# Designing a minibinder against a YdeI/OmpD-associated protein

The target was a bacteriocin-protection protein of the YdeI or OmpD-associated family from Bacillales, possibly a single domain of it. All structures and outcomes here were computed by structure prediction, and none was measured in an assay.

Target sequence: MKFSRMVKLDDIYIIVGLKQQTVRKKSTASSQRVKDYIDDIPKIEEDLADVPKELAFYQSLTSGYKKDWARYVYSAKQEATREKRRQEMKEILSLGFKTKELYRQGK

Starting binder, 80 residues: QLILLLKIIIKKLYKKNKGNISPETIIKIIIKYAGGSMKTIHRIYIQVLDELRSDEEFSELPYAGDEDSFRRHYNRVLNQ

In silico complex, binder last:
Amino acid sequence: MKFSRMVKLDDIYIIVGLKQQTVRKKSTASSQRVKDYIDDIPKIEEDLADVPKELAFYQSLTSGYKKDWARYVYSAKQEATREKRRQEMKEILSLGFKTKELYRQGK
Amino acid sequence: QLILLLKIIIKKLYKKNKGNISPETIIKIIIKYAGGSMKTIHRIYIQVLDELRSDEEFSELPYAGDEDSFRRHYNRVLNQ
Repeated sequence: MKFSRMVKLDDIYIIVGLKQQTVRKKSTASSQRVKDYIDDIPKIEEDLADVPKELAFYQSLTSGYKKDWARYVYSAKQEATREKRRQEMKEILSLGFKTKELYRQGK
Repeated sequence: QLILLLKIIIKKLYKKNKGNISPETIIKIIIKYAGGSMKTIHRIYIQVLDELRSDEEFSELPYAGDEDSFRRHYNRVLNQ
């Protein structure tokens, strides 16, 4: 493909160069033990057990969305905050939105 | 159509860089082709990212869609 060589488009080429250094250092968890929220996905599914439609919608999401919800709920330090976010999640999922930001945009 | 063009560009960059793309790079692309206010760029960012992340191959694209995160990245782009 010519697009890396076809600089006629080529703000893209420059952007790619800048981006590589940023993302590479933050990439996979294979080299680190930092908690990610993938292990909290089963907890989200348990939290949705009483709302089967919302659970099914959550389960249909791609992995990035599933992890985004898990992070939203379980990054909260206080249980009161986690419970508020669980209820918010249930409401947003019941309306068919994949993220809080999509819901806020009125999709 | 603008959204389709943006998706094509971002997919190609994501693949070329083996999944390494920053929110700032995505914002720069959107500004180049769309222009407009931060609010307009934010709306387009959310729409493009949602359409891409609905495919598992692109689900790890950096979302940074909440207003505070987006504003920080957007302002960083403008100050470069």

The site centred on the target's Thr62 to Asp68 and Lys98 to Gln105. From the binder's third helix, Asp50 reached target Tyr65 and Lys98, while Arg53 reached target Thr62, Gly64, Tyr65 and Asp68. The binder loop that followed met target Ser63, Lys67, Thr99 and Glu101.

Each mutant was compared with the parent, the best design up to that point.

## 1. Positions 20, 28, 43 and 59

With arginine in place of Asn20, aspartate in place of Lys28, histidine in place of Arg43 and alanine in place of Ser59, the mutant ranked far lower. No reliable complex was predicted. Ser59, in the loop after helix 3, had hydrogen-bonded to target Ser63, whereas the others had little or no contact. Losing its hydroxyl may have mattered, but the mutations could not be separated.

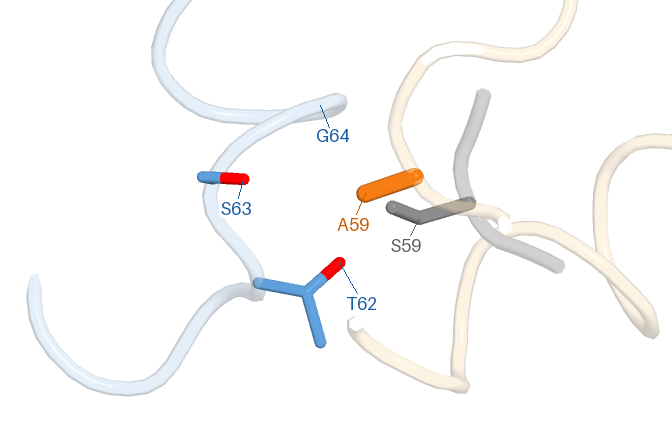
Alanine in place of Ser59 near target Thr62, Ser63 and Gly64, with the old side chain gray, the new one orange and target residues blue. Each close-up shows one of several predicted models, with close polar atoms joined by dashes; the text goes by what most predictions agree on, which may be fewer bonds.

## 2. Position 53

Glutamine in place of Arg53 was predicted to destabilize the complex greatly, leaving no dependable binding mode. The arginine had hydrogen-bonded through its backbone to target Thr62 and also to the backbone of Gly64, lain against Gly64 and Tyr65, and formed a salt bridge with Asp68. Shorter and uncharged, glutamine probably could not maintain that network.

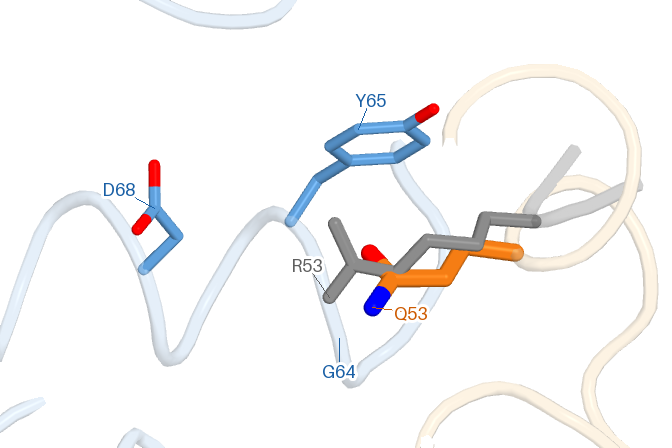
Glutamine in place of Arg53, with target Gly64, Tyr65 and Asp68.

## 3. Positions 12 and 59

The modelled interaction became much weaker with arginine in place of Lys12 and alanine in place of Ser59. No convincing placement emerged. Lys12, in helix 1, had no lasting target contact and its replacement kept the charge, so suspicion fell again on Ser59's lost bond to target Ser63.

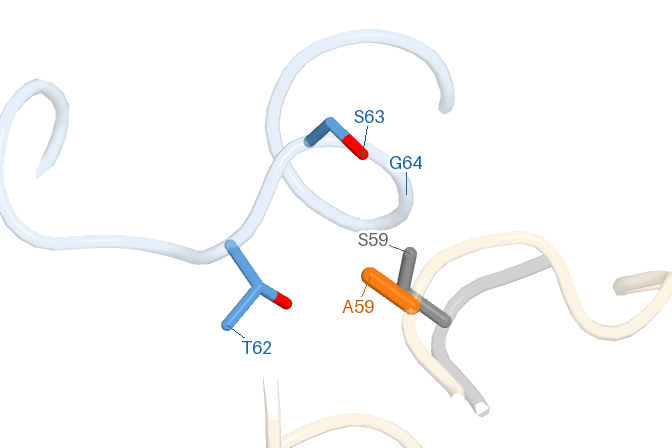
Alanine in place of Ser59, with target Thr62, Ser63 and Gly64.

## 4. Position 22

Lysine in place of Ser22 left the ranking about level, and the parent was kept. The binder shifted, and this loop position, previously without a stable contact, only grazed target Leu18.

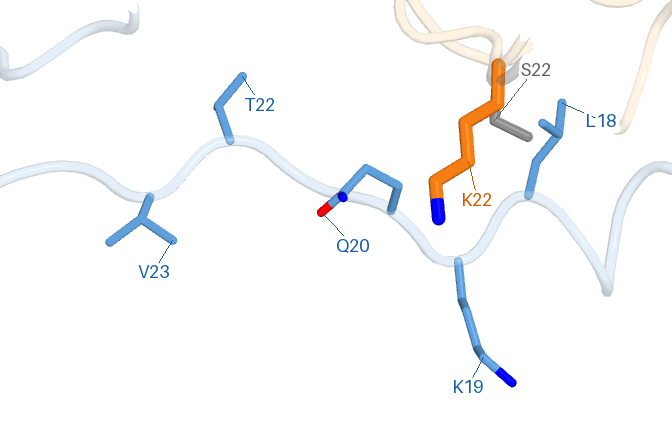
Lysine in place of Ser22, with target Leu18, Lys19 and Gln20.

## 5. Position 63

Asparagine in place of Tyr63 ranked higher and became the parent. In the loop after helix 3, the tyrosine had hydrogen-bonded to target Thr99 and rested against Thr99 and Glu101. In a shifted complex, the asparagine instead hydrogen-bonded to target Asp68 and sat against it, while binder Ile46 lost touch with target Leu102. A small amide that donates hydrogen bonds may suit this acidic patch better than a bulky ring.

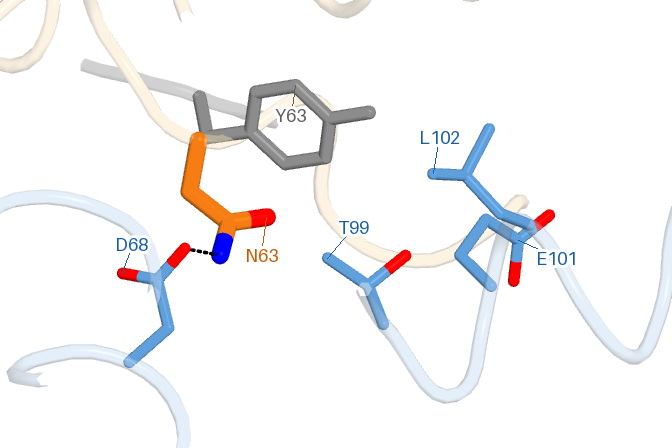
Asparagine in place of Tyr63, with target Asp68, Thr99 and Glu101.

## 6. Positions 24, 25, 60 and 76

Tryptophan in place of Glu24, glutamine in place of Thr25, serine in place of Glu60 and tryptophan in place of Arg76 together ranked far lower. The complex could not be modelled with confidence. Only Glu60, in the loop, had held a steady contact, a salt bridge with target Lys67. Serine cannot supply that charge, though the bulky tryptophans on helices 2 and 4 could also have been responsible.

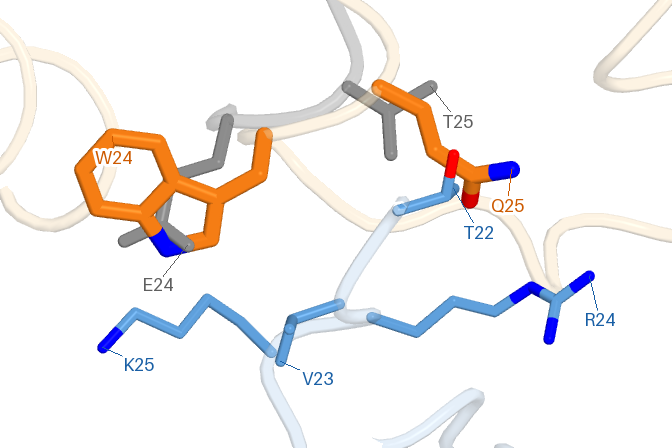
Tryptophan in place of Glu24 and glutamine in place of Thr25, overlaid on the parent's pose near target Thr22 to Lys25.

## 7. Positions 18, 46, 49 and 55

Glutamate in place of Lys18, leucine in place of Ile46, threonine in place of Leu49 and threonine in place of Asp55 were predicted to stabilize the complex. All were carried forward. On helix 3, Ile46 had rested only on target Gln105; after the binder shifted, leucine also reached Glu101 and Leu102. Position 49 still just brushed target Tyr65, loop position 55 brushed Thr62, and loop position 18 stayed clear. Leucine's broader packing was a plausible but untested explanation.

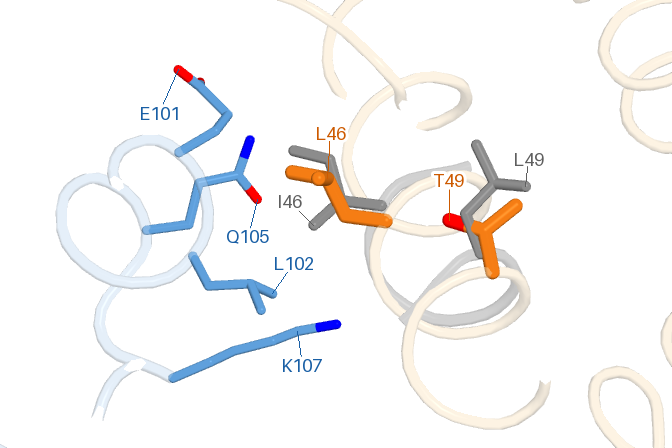
Leucine in place of Ile46 and threonine in place of Leu49, with the parent overlaid on the new pose near target Glu101, Leu102 and Gln105.

## 8. Positions 5 and 50

With methionine in place of Leu5 and glutamate in place of Asp50, the modelled interaction got weaker. The binder moved, and the methionine in helix 1 gained contact with target Met1 and Phe3. Glutamate preserved Asp50's backbone bond to target Tyr65 and its packing against Leu102, but lost the side-chain bond to Tyr65 and the salt bridge with Lys98. The extra methylene may have carried the carboxylate out of position, although this mutation was not tested alone.

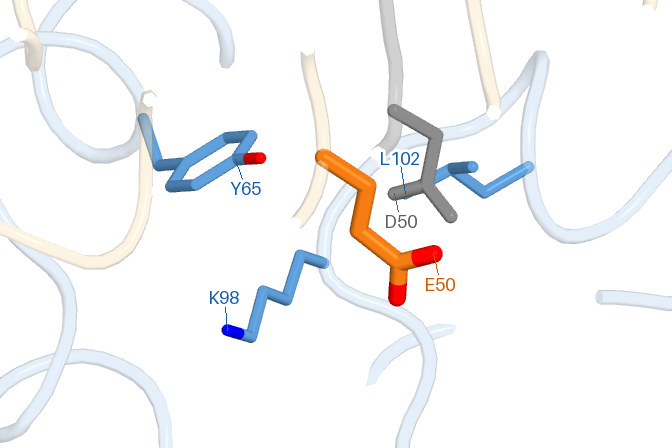
Glutamate in place of Asp50, with target Tyr65, Lys98 and Leu102.

## 9. Positions 25 and 58

The mutant with methionine in place of Thr25 and tyrosine in place of Phe58 ranked higher, making it the new parent. Neither original residue had engaged the target steadily. Methionine, on helix 2, only skimmed target Leu18, and the loop tyrosine made no lasting contact. The binder did shift, and its Asn63 gained a hydrogen bond to target Glu101, so the benefit may have been indirect.

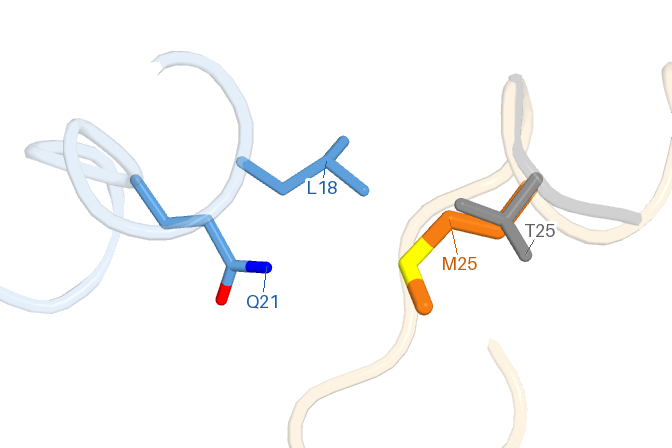
Methionine in place of Thr25, with the parent overlaid on the new pose near target Leu18 and Gln21.

## 10. Positions 20, 43, 53 and 77

Lysine in place of Asn20, valine in place of Arg43, asparagine in place of Arg53 and leucine in place of Val77 were predicted to destabilize the complex severely. No trustworthy arrangement was found. Loop residue Asn20 had been marginal and Val77, on helix 4, uninvolved, while Arg43 on helix 3 had leaned on target Gln105. Given the glutamine result, losing Arg53's reach and its salt bridge to target Asp68 was the likeliest cause.

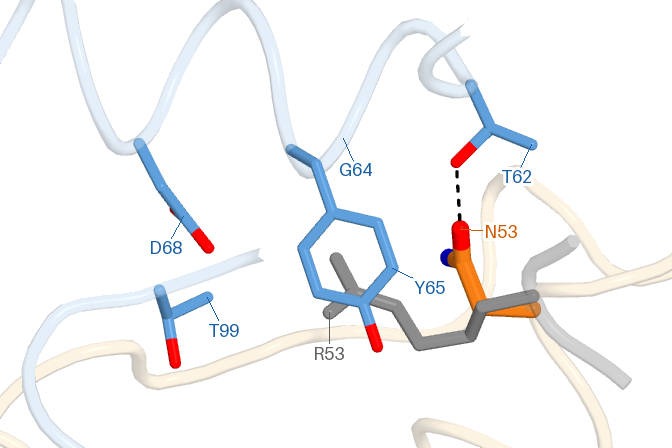
Asparagine in place of Arg53, with target Thr62, Gly64, Tyr65 and Asp68.

## 11. Positions 50, 56, 77 and 78

Combining tyrosine in place of Asp50, methionine in place of Glu56, glutamate in place of Val77 and isoleucine in place of Leu78 ranked far lower. The binder's placement became uncertain. Tyrosine removed the charge that paired with target Lys98, and methionine could not reproduce loop residue Glu56's hydrogen bonds to the side chain and backbone of target Ser63. Either loss could have mattered; the helix 4 positions had lain outside the interface.

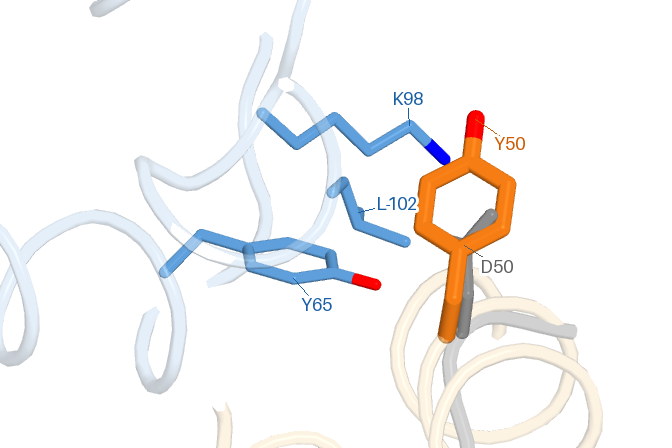
Tyrosine in place of Asp50, overlaid on the parent's pose near target Tyr65, Lys98 and Leu102.

## 12. Position 78

Arginine in place of Leu78 made little difference to the modelled interaction, so the parent stayed. Although the binder shifted, neither residue at this helix 4 position held on to the target.

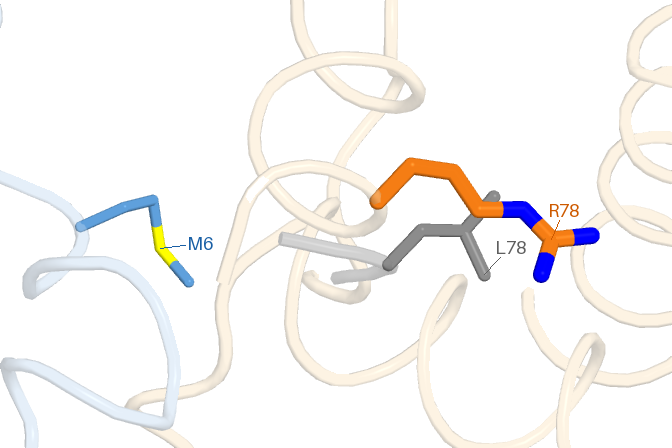
Arginine in place of Leu78, with target Met6.

## 13. Position 53

Lysine in place of Arg53 ranked far lower. It kept the backbone bond to target Thr62, the packing against Tyr65 and the salt bridge with Asp68, but lost Gly64 entirely. As the binder shifted, Asp50's backbone bond to target Tyr65, Glu60's bond to target Ser63 and Asn63's packing against target Asp68 also disappeared. Charge alone appeared insufficient: arginine's flat guanidinium group can probably serve Gly64 and Asp68 at once, which lysine's amine did not.

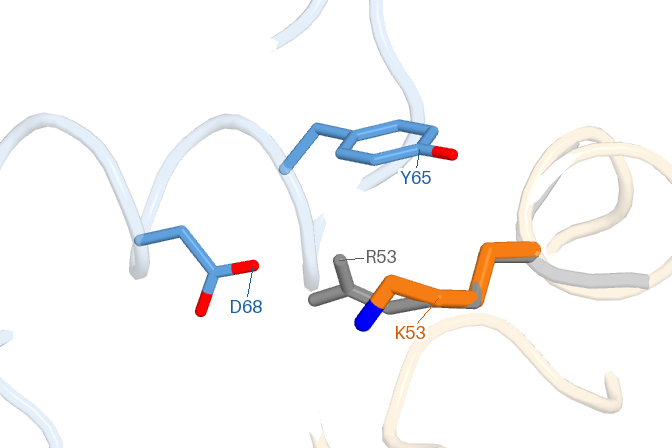
Lysine in place of Arg53, with the parent overlaid on the new pose near target Tyr65 and Asp68.

## 14. Position 80

The modelled interaction weakened sharply with tyrosine in place of Gln80. Neither residue at the binder's C terminus had a steady target contact. The binder moved and its Asn63 lost the bond to target Glu101, but the contacts did not explain so large a drop.

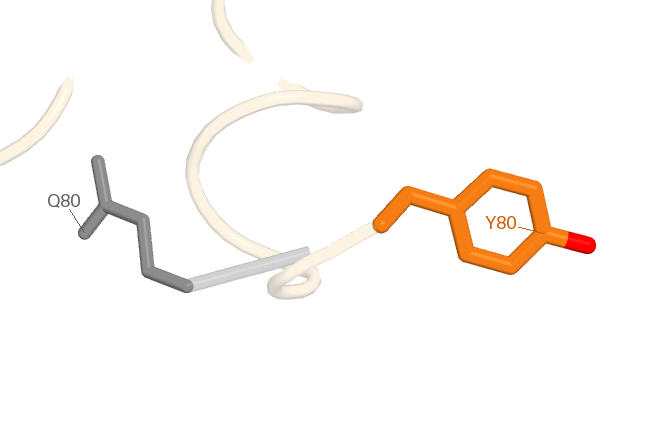
Tyrosine in place of Gln80, with the parent overlaid on the new pose and no target residue close enough to draw.

## 15. Positions 22, 59, 63 and 65

Tyrosine in place of Ser22, lysine in place of Ser59, glycine in place of Asn63 and lysine in place of Gly65 ranked far lower. No credible complex remained. Among these loop residues, Ser22 and Gly65 had made little or no contact. Glycine removed the amide that bonded to target Asp68 and Glu101, and a long lysine may have fitted poorly where Ser59 met target Ser63. Their shares of the loss were unknown.

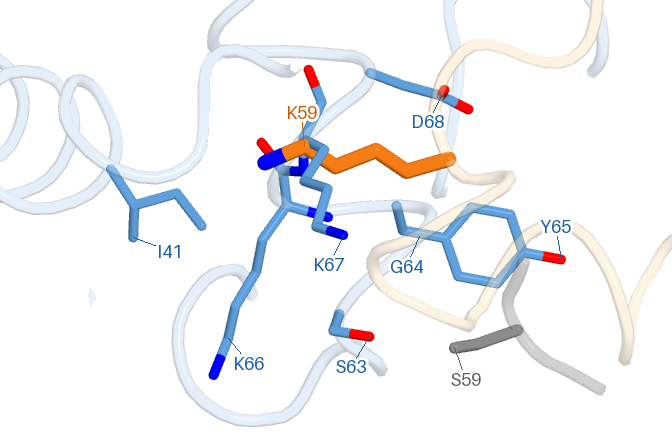
Lysine in place of Ser59, overlaid on the parent's pose near target Ser63 to Asp68.

## 16. Positions 59, 63, 66 and 78

Aspartate in place of Ser59, tyrosine in place of Asn63, leucine in place of Asp66 and phenylalanine in place of Leu78 were predicted to destabilize the complex greatly. The binding mode was again unresolved. Loop residue Asp66 had only brushed target Glu101, and Leu78 had stood clear. Undoing the favorable asparagine and altering the partner of target Ser63 may both have contributed.

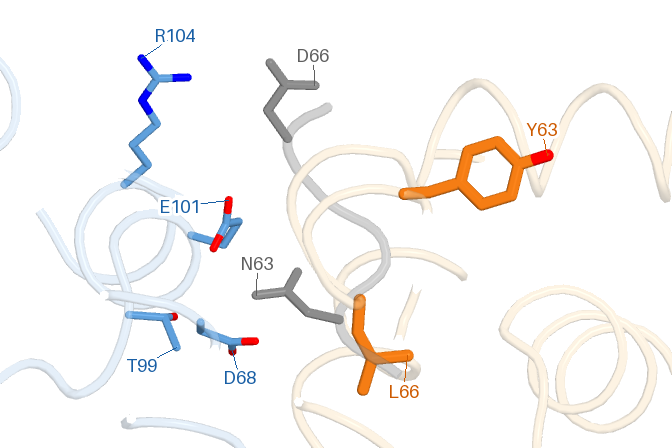
Tyrosine in place of Asn63 and leucine in place of Asp66, overlaid on the parent's pose near target Asp68, Thr99 and Glu101.

## The resulting design

Mutant 9 was the best overall, ranking far above the start with a confidently predicted interface. It carried Glu18, Met25, Leu46, Thr49, Thr55, Tyr58 and Asn63.

Final sequence: QLILLLKIIIKKLYKKNEGNISPEMIIKIIIKYAGGSMKTIHRIYLQVTDELRSTEEYSELPNAGDEDSFRRHYNRVLNQ

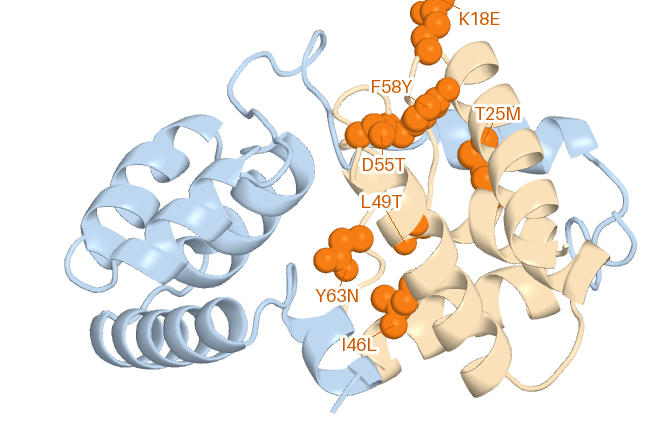
The final complex, with the target pale blue, the binder pale orange and side chains that differ from the start as orange spheres.

## What this target wants

The predictions favored a largely polar interface built on helix 3 and the following loop. The clearest preferences were arginine at binder position 53, spanning target Gly64, Tyr65 and Asp68, and asparagine over tyrosine at 63, facing target Asp68 and Glu101.

Combined mutants gave less direct support for a short acid at 50, against target Tyr65 and Lys98, and for Glu56, Ser59 and Glu60 around target Ser63 and Lys67. Every mutant that replaced Ser59 ranked far lower, though it was never changed alone. Binder Ser54 bonded to target Lys98 but went untested. Binder Arg43 and Leu46 supplied packing against target Gln105, the only contact Leu46 kept in the final model.

The predictions argued against replacing Arg53, even with lysine, and probably against lengthening Asp50 or stripping the loop of its hydrogen-bonding groups. Positions outside the interface were not automatically free: lysine at 22 and arginine at 78 were tolerated, but tyrosine at 80 was strongly disfavored.